Designing an antibody Fv against MntR

The surface to be covered is a mostly helical patch, with a few loop residues, on the transcriptional regulator MntR from Clostridium sp. HMP27. Nothing here is measured: all structures and outcomes are computed predictions.

Target: MLTEEGKQMGGLLLTRHNIIESFLKLISPKGDVLEQTEKIEHALTPETIKNLNYFLDFLNKNPDIANKYNKYLMDKDM

Starting Fv: VH: EVQLQESGAELMKPGASVKISCKATGYNDDYYVQEWIKQRPGHSLEWIGEILVYYDTRYYNEKVKGKVTFTADASSNTAYMQLSSLTSEDSAVYYCARHYKGRYYWGQGTTLTVSS VL: DIELTQSPATLSVTPGDSVSLSCRASQSIGDDLHWYQQKSHESPRLLIKYANELHSGIPSRFSGSGSGTDFTLSINSVETEDFGVYFCQQTEGIPKTFGGGTKLDIK

The two are predicted to dock like this:
Amino acid sequence: MLTEEGKQMGGLLLTRHNIIESFLKLISPKGDVLEQTEKIEHALTPETIKNLNYFLDFLNKNPDIANKYNKYLMDKDM
Amino acid sequence: EVQLQESGAELMKPGASVKISCKATGYNDDYYVQEWIKQRPGHSLEWIGEILVYYDTRYYNEKVKGKVTFTADASSNTAYMQLSSLTSEDSAVYYCARHYKGRYYWGQGTTLTVSS
Amino acid sequence: DIELTQSPATLSVTPGDSVSLSCRASQSIGDDLHWYQQKSHESPRLLIKYANELHSGIPSRFSGSGSGTDFTLSINSVETEDFGVYFCQQTEGIPKTFGGGTKLDIK
Repeated sequence: MLTEEGKQMGGLLLTRHNIIESFLKLISPKGDVLEQTEKIEHALTPETIKNLNYFLDFLNKNPDIANKYNKYLMDKDM
Repeated sequence: EVQLQESGAELMKPGASVKISCKATGYNDDYYVQEWIKQRPGHSLEWIGEILVYYDTRYYNEKVKGKVTFTADASSNTAYMQLSSLTSEDSAVYYCARHYKGRYYWGQGTTLTVSS
Repeated sequence: DIELTQSPATLSVTPGDSVSLSCRASQSIGDDLHWYQQKSHESPRLLIKYANELHSGIPSRFSGSGSGTDFTLSINSVETEDFGVYFCQQTEGIPKTFGGGTKLDIK
């Protein structure tokens, strides 16, 4: 049976990876998102990842702003 | 050259459902926005909503809540809009518009007629 | 919803005239205003994005100006191929909305 500490650590690693991956999909779509996620997930501090999650949560709660950003990015020749 | 082809004209009875398709040729890429626009005779253009296929996210006009569903098949480069519980108010031309690499492409329009 | 009011409803001109079409938003939309042309029995065609950015492949006789609530589409020296209806669209808010259109008739 996993300890509470082991369950917490497992959840934290998934959350960190998913947060960074979601961010990179937003700003660098079609790039090498998975490879970049794995390279930088160990470089960012827990505080930075927490603040990044706040940024993503803000966009999720403000769909009109998220839509505008997606359209802005797609208007560039990417 | 990118081109969008919509499914053909539909004649439907009230209460039925219909699924309109929008297939792109010229490129095969899931990083695009698929928008759907309604135009009734004598009316302006009405934004129904959009799907961002790469993100699998959907935005609907609130006034179509529960009537419209967007899906996509990335392997065939085709997006779909399903309209349910059809009424005469759904009779219109439906355009698909696709935003890809800084350009906007439009389908030819699909005429939907709902009559008893 | 953000309403867009276009004026005039119809404008009759002789080829070679220069014209301006107006679009007014019910609240500030920054520069999130786009202009479309629709000819009879055709799909809309994007002319101007973000108030003043000419879309690829659109003739330079088309230009856009304005920000906030008041926007203008200008056509310098109208050509016979410019006949049709012109719509403005805002993308500041959801739902995205279109104006009622201005019909450009060739005299």

Binder residues carry H: (heavy chain) or L: (light chain), and unprefixed residues belong to the target. Numbering is sequential along each chain. Each mutant is built on the parent, the best design so far, and its changes carry forward only if it ranks better.

Q: How do H:Y32L, H:L52F, H:Y55F and H:G102Q, spanning the heavy-chain CDRs, fare together?

A: The mutant ranks worse. Neither it nor the starting design is placed reliably on MntR, so contacts cannot explain the difference.

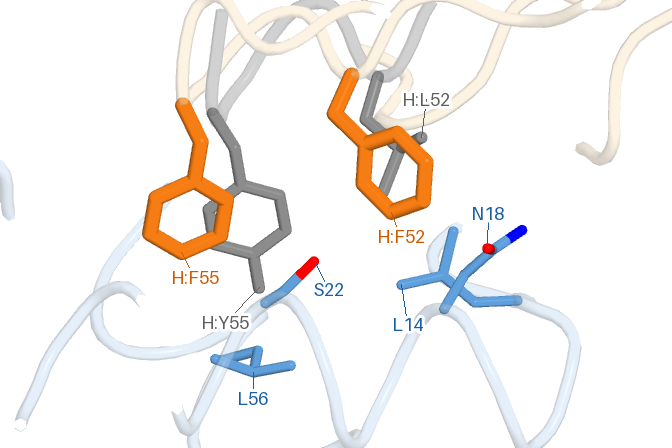
H:Y55F and H:L52F are overlaid near target Leu14, Asn18, Ser22 and Leu56, with old side chains gray, new ones orange and target residues blue. Dashes in these pictures mark polar contacts in a single prediction; only those that persist from model to model count as bonds in the text.

Q: What follows from H:Y31H (CDR-H1), H:L52I (CDR-H2), L:D32F (CDR-L1) and L:I94L (CDR-L3)?

A: Predicted affinity decreases. The binding mode remains uncertain, leaving no structural explanation.

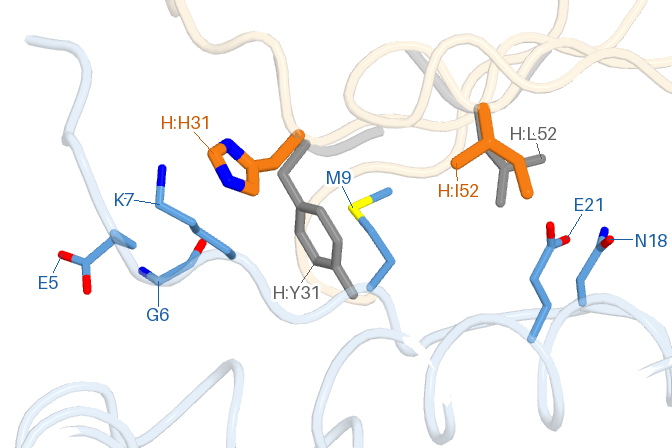
H:Y31H and H:L52I are overlaid near target Glu5, Met9, Asn18 and Glu21.

Q: What about H:Y32G in CDR-H1, with H:E50L and H:Y59F in CDR-H2?

A: These changes are predicted to be deleterious. Again, neither structure is dependable enough to show why.

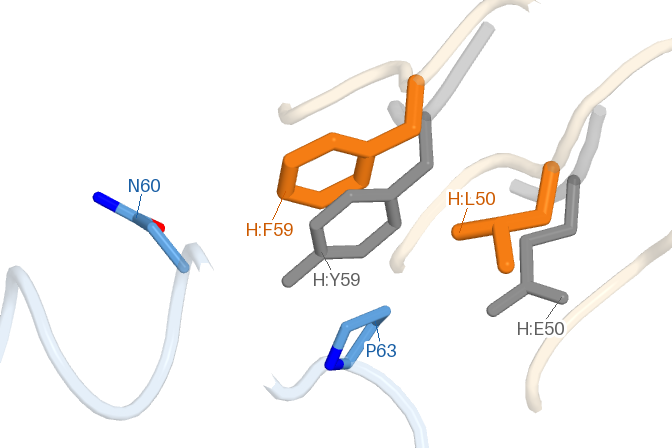
H:Y59F and H:E50L are overlaid near target Asn60 and Pro63.

Q: What does H:Y55L in CDR-H2 do alone?

A: It is predicted to boost binding greatly, and this mutant becomes the parent. The Fv now adopts a defined position, with H:Leu55 against Lys25 and Leu26. Leucine's branched hydrocarbon may fit the lysine stem and neighbouring leucine better than an aromatic ring does.

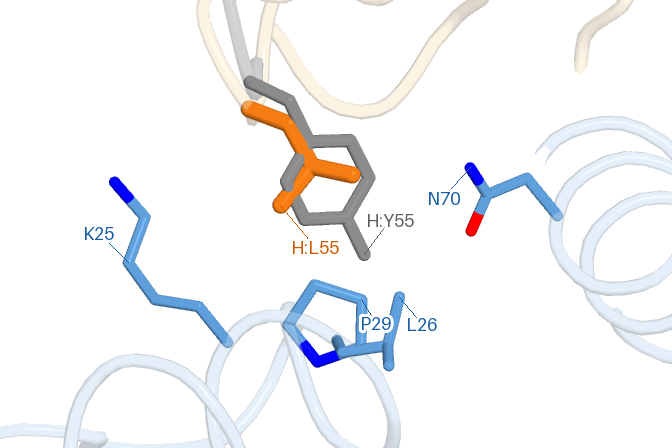
H:Y55L is shown with target Lys25, Leu26, Pro29 and Asn70.

Q: How does L:K96Y in CDR-L3 compare with the parent?

A: It ranks far worse. L:Lys96 hydrogen-bonds to Asn67 in the parent, whereas the mutant has no reliable placement. With these neighbouring residues, a rigid ring apparently cannot stand in for the flexible lysine.

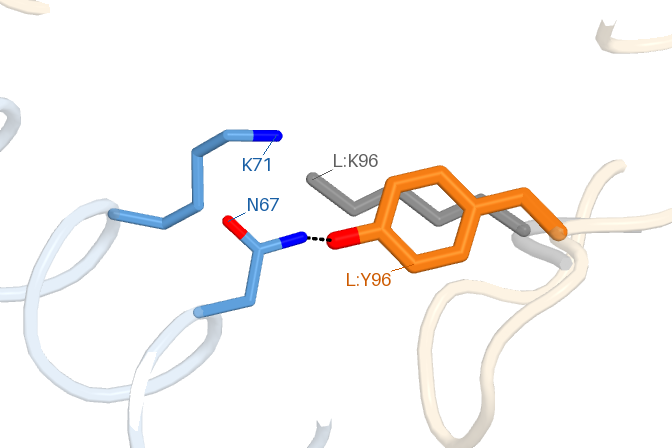
L:K96Y is shown with target Asn67 and Lys71.

Q: What is the effect of H:V33Y in CDR-H1?

A: Predicted affinity decreases sharply. Valine only grazes Met74, while tyrosine rests against Lys71 and Met74, but the salt bridge from L:Lys49 to Asp75 disappears. In this parent, accommodating the ring may cost more elsewhere than it gains locally.

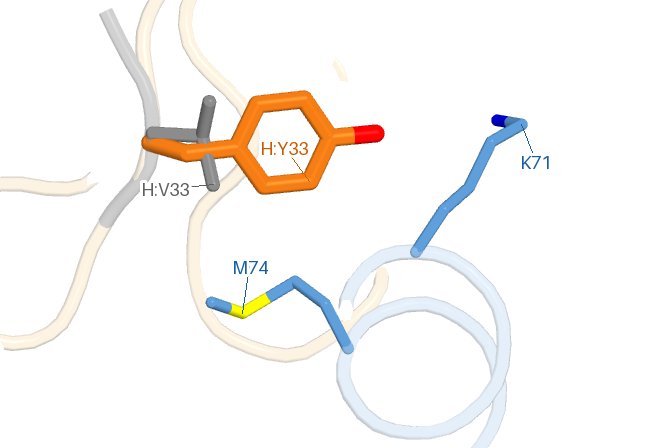
H:V33Y appears beside target Lys71 and Met74.

Q: And H:Y104S in CDR-H3?

A: It is predicted to diminish binding severely. H:Tyr104 hydrogen-bonds to Lys71, and without it the binding mode becomes uncertain. Serine retains a hydroxyl but is probably too short to reach.

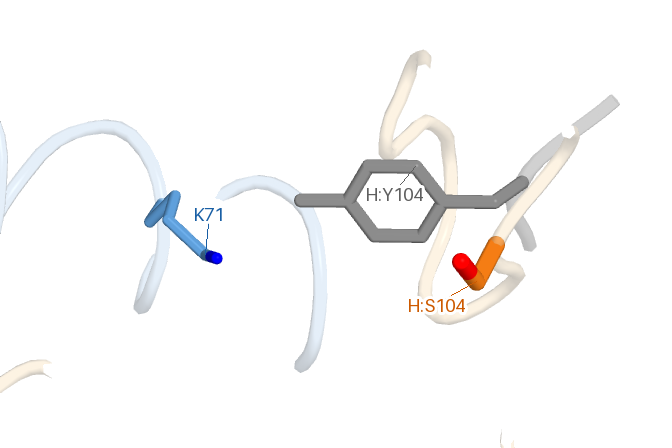
H:Y104S appears beside target Lys71.

Q: What happens with H:Y31R, H:L55V and H:G102K, one in each heavy-chain CDR?

A: The mutant ranks far worse and has no settled position. In the parent, H:Tyr31 lies against Pro29, Lys30, Met74 and Asp77, H:Leu55 meets Lys25 and Leu26, and H:Gly102 makes a backbone-to-backbone hydrogen bond with Met74. Lost packing or added positive charge near this lysine-rich surface could be responsible.

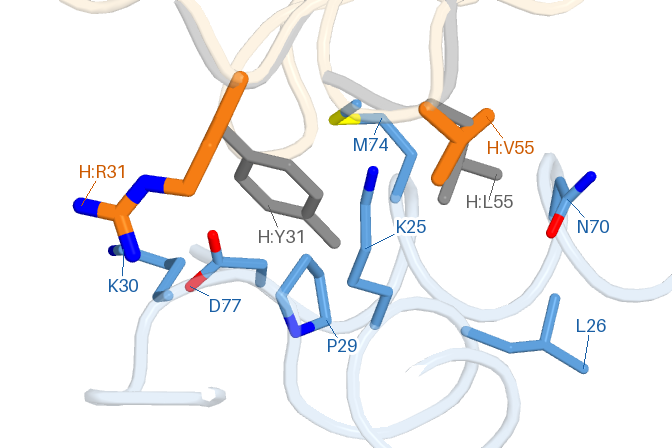
H:Y31R and H:L55V are overlaid on the parent's pose near target Lys25, Leu26, Pro29 and Met74.

Q: How do H:V33Y (CDR-H1) and H:H99Y (CDR-H3) fare with L:E92D and L:G93T (CDR-L3)?

A: Predicted affinity increases, and all four carry forward. Where valine only brushes Met74, H:Tyr33 lies along Asn67, Asn70, Lys71 and Met74 and hydrogen-bonds to Asn70. H:Tyr99 keeps histidine's Met74 contact and Asp75 hydrogen bond while adding packing against Lys71. L:Asp92 preserves the Lys68 salt bridge and adds a backbone hydrogen bond to it; L:Thr93, like glycine, scarcely reaches Asp64.

Elsewhere, H:Glu35 gains a salt bridge with Lys71 and H:Tyr54 meets Lys25, although H:Asp29 nears the like-charged Asp77. Packing is lost between H:Tyr31 and Lys30, H:Leu55 and Leu26, and H:Tyr59 and Asn67. Since H:V33Y alone ranks far worse, its value seems to depend on its neighbours, and no single change earns the credit.

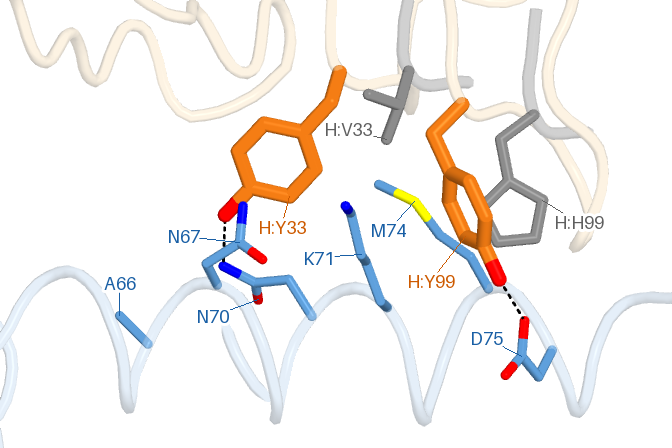
H:H99Y and H:V33Y are shown with target Asn67, Asn70, Lys71, Met74 and Asp75.

Q: What comes of H:Y31H in CDR-H1, with H:Y54K and H:L55F in CDR-H2?

A: The set is predicted to be strongly deleterious, and the Fv's placement becomes doubtful. The parent's H:Tyr31 covers Pro29 and Met74, while H:Leu55 touches Lys25. H:Tyr54 contacts Lys25 and Pro29 and hydrogen-bonds to the proline's backbone. A lysine there may be repelled by Lys25.

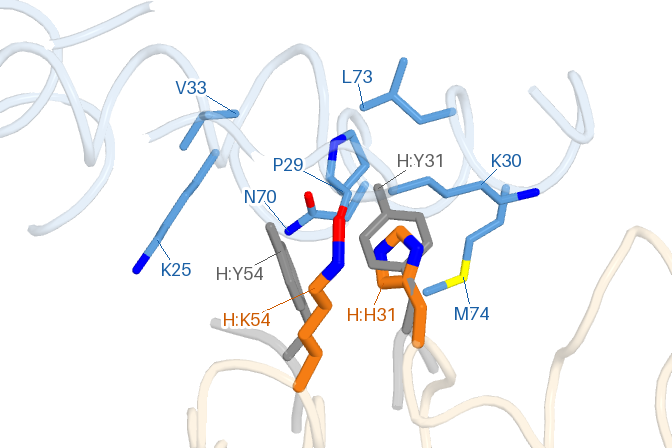
H:Y31H and H:Y54K appear with target Lys25, Pro29, Lys30 and Met74.

Q: What about L:D32N in CDR-L1, with L:I94L and L:K96Y in CDR-L3?

A: This mutant ranks better and becomes the parent. L:Asn32 gives up a salt bridge and only skims Lys68. L:Leu94 keeps the packing against Pro63 and Asp64 and adds a backbone hydrogen bond to Asp64. L:Tyr96 hydrogen-bonds to Asn67, as H:Tyr33 now does too.

In this parent L:Lys96 sits close to Lys71, so tyrosine plausibly relieves repulsion, whereas earlier it replaced a lysine bonded to Asn67. The three changes' contributions cannot be separated.

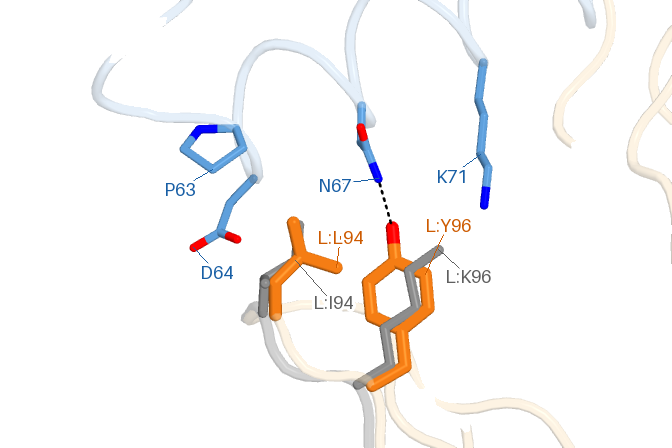
L:I94L and L:K96Y appear with target Pro63, Asp64, Asn67 and Lys71.

Q: How do H:Y33M, H:L52P, H:L55V and H:Y99Q, across the heavy-chain CDRs, perform?

A: Predicted affinity decreases steeply, with no dependable binding mode. The mutant removes both tyrosines lying against Lys71 and Met74, which also bond to Asn67, Asn70 and Asp75, plus the leucines touching Asn70 and Lys25. Proline might additionally distort CDR-H2.

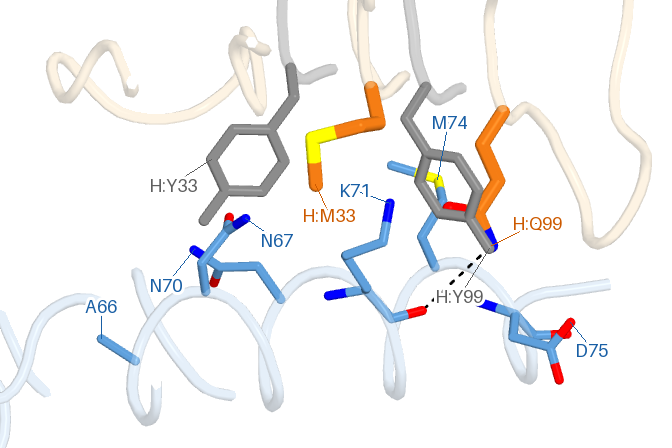
H:Y33M and H:Y99Q are shown with target Asn67, Asn70, Lys71, Met74 and Asp75.

Q: What do H:L52Q (CDR-H2), H:K101H (CDR-H3) and L:L94K (CDR-L3) do?

A: They are predicted to diminish binding greatly, leaving the complex poorly defined. In the parent, H:Leu52 rests on Asn70, L:Leu94 on Pro63 and Asp64, and H:Lys101 on Asp77, near Lys30. Losing the leucines' nonpolar packing may outweigh any eased repulsion from Lys30.

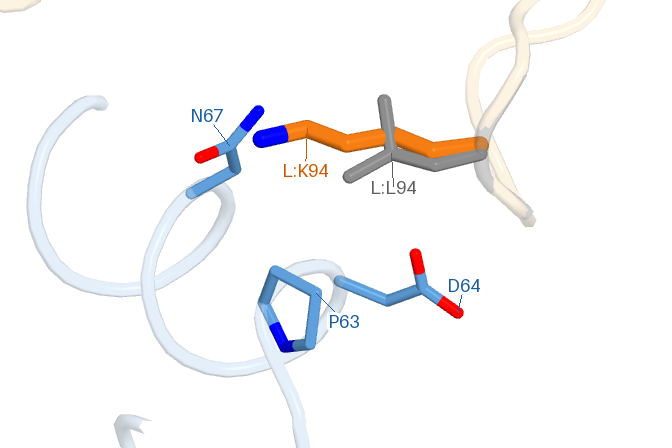
L:L94K is overlaid on the parent's pose near target Pro63, Asp64 and Asn67.

Q: Where does a mutant with H:Y99R (CDR-H3), L:N32D (CDR-L1) and L:L94Q (CDR-L3) rank?

A: It ranks far worse, despite salt bridges from H:Arg99 to Asp75 and L:Asp32 to Lys68. Arginine loses tyrosine's Met74 contact and brings positive charge beside Lys71. L:Gln94 leaves Pro63 and Asp64 and merely brushes Asn67.

H:Tyr33 trades its Asn70 hydrogen bond for bonds to the Asn67 and Lys71 backbones, and H:Tyr31 regains Lys30, but H:Tyr54 and H:Leu55 lose Lys25. The new charge pairs apparently cannot repay the lost packing.

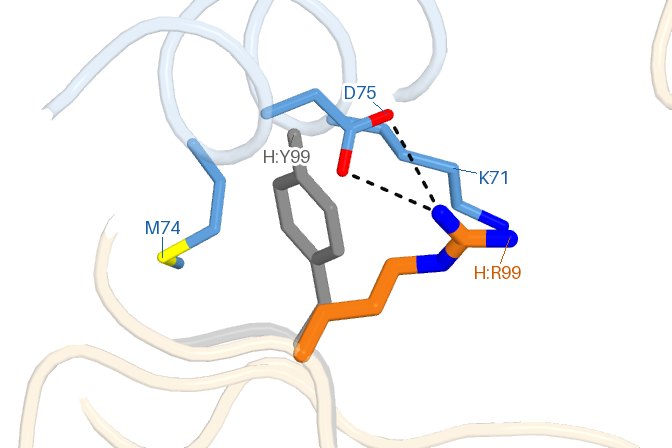
H:Y99R is overlaid near target Lys71, Met74 and Asp75.

Q: What results from H:Y54F and H:L55P (CDR-H2), L:H55Y (CDR-L2) and L:D92E (CDR-L3)?

A: A large decrease in affinity is predicted, and the placement turns uncertain. Phenylalanine lacks the hydroxyl that presumably bonds to the Pro29 backbone, and proline may reshape the loop at Lys25. The parent's L:Asp92 pairs with Lys68, while L:His55 makes no consistent contact. Any of the changes could contribute.

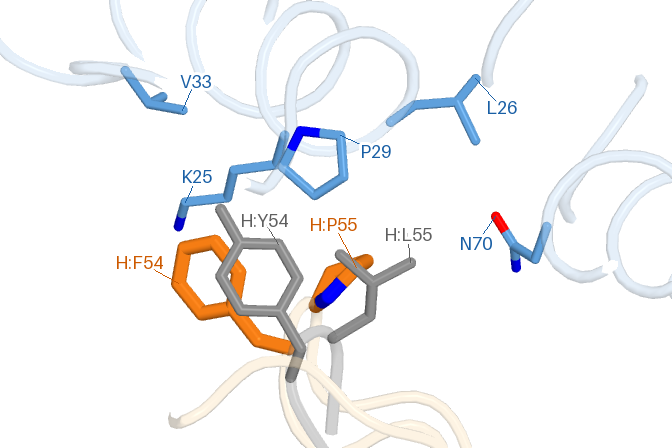
H:Y54F and H:L55P appear with target Lys25, Leu26 and Pro29.

Q: How about H:Y31S and H:E35R in CDR-H1, with H:Y104A in CDR-H3?

A: The combination is predicted to be highly deleterious, and no clear binding mode remains. It removes the ring covering Pro29 and Met74, along with Lys71's salt-bridge partner H:Glu35 and hydrogen-bond partner H:Tyr104. Arginine probably turns attraction to Lys71 into repulsion.

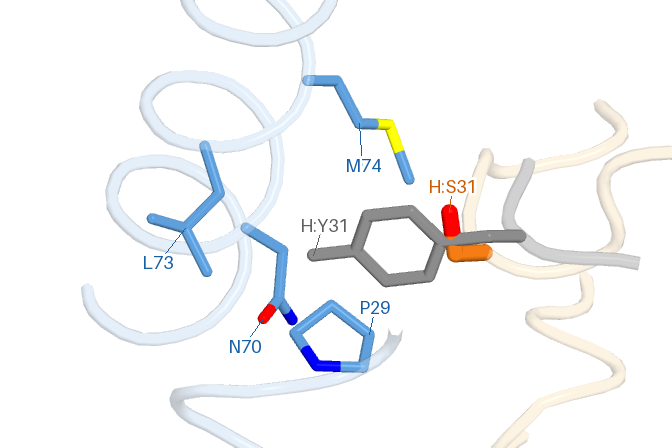
H:Y31S is overlaid on the parent's pose near target Pro29, Leu73 and Met74.

Q: What is the outcome of H:Y33Q (CDR-H1), H:K101A (CDR-H3) and L:N32W (CDR-L1)?

A: The mutant ranks far worse. Of tyrosine's contacts, H:Gln33 retains only Met74. H:Ala101 leaves Asp77 and just grazes Met78, and H:Tyr54 shifts from Lys25 to Met74. Added packing of L:Trp32 against Lys68, H:Tyr31 against Lys30 and H:Leu55 against Leu26 seems insufficient to compensate.

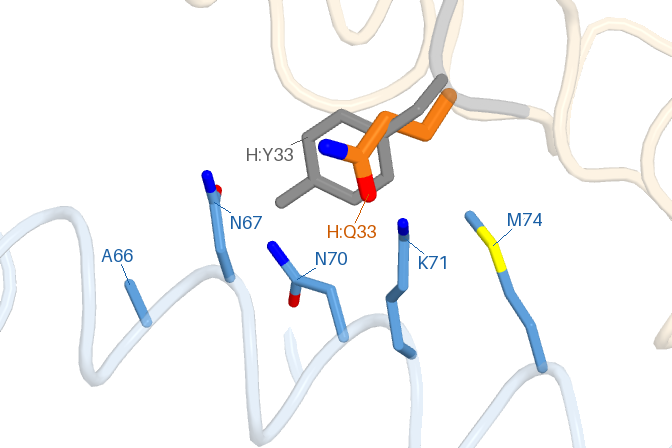
H:Y33Q is shown with target Asn67, Asn70, Lys71 and Met74.

The best design carries H:V33Y, H:Y55L, H:H99Y, L:D32N, L:E92D, L:G93T, L:I94L and L:K96Y. It ranks far better than the start, and its interface is modelled with confidence.

Final Fv: VH: EVQLQESGAELMKPGASVKISCKATGYNDDYYYQEWIKQRPGHSLEWIGEILVYLDTRYYNEKVKGKVTFTADASSNTAYMQLSSLTSEDSAVYYCARYYKGRYYWGQGTTLTVSS VL: DIELTQSPATLSVTPGDSVSLSCRASQSIGDNLHWYQQKSHESPRLLIKYANELHSGIPSRFSGSGSGTDFTLSINSVETEDFGVYFCQQTDTLPYTFGGGTKLDIK

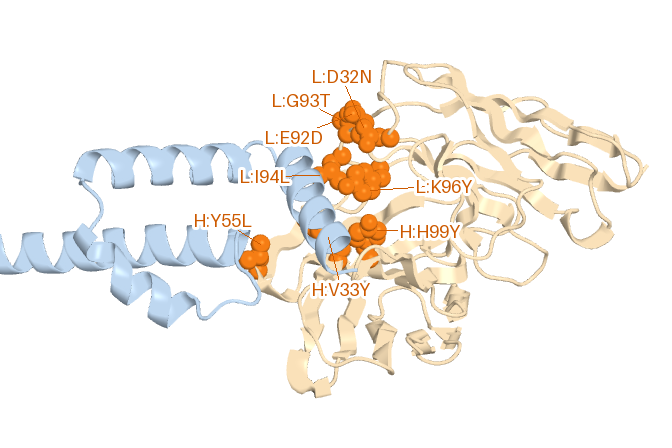
The final complex shows the target in pale blue and the binder in pale orange, with side chains that differ from the start as orange spheres.

The predictions favor tyrosines at H:33, H:99, H:104 and L:96, which together supply packing and hydrogen bonds along the target helix from Asn67 to Asp75. Acidic H:Glu35 and L:Asp92 answer Lys71 and Lys68, and H:Gly102 bonds to the Met74 backbone. On one flank they favor H:Leu55, the only change shown to help alone, against Lys25, with H:Tyr31 and H:Tyr54 over Pro29. On the other, nonpolar L:Leu94 covers Pro63 and Asp64.

They disfavor shrinking the contacting tyrosines, placing positive charge beside target lysines, putting proline in CDR-H2 and trading packing for salt bridges. Most of these preferences are inferred from grouped changes, and the tyrosines at H:33 and L:96 are favored only alongside other changes.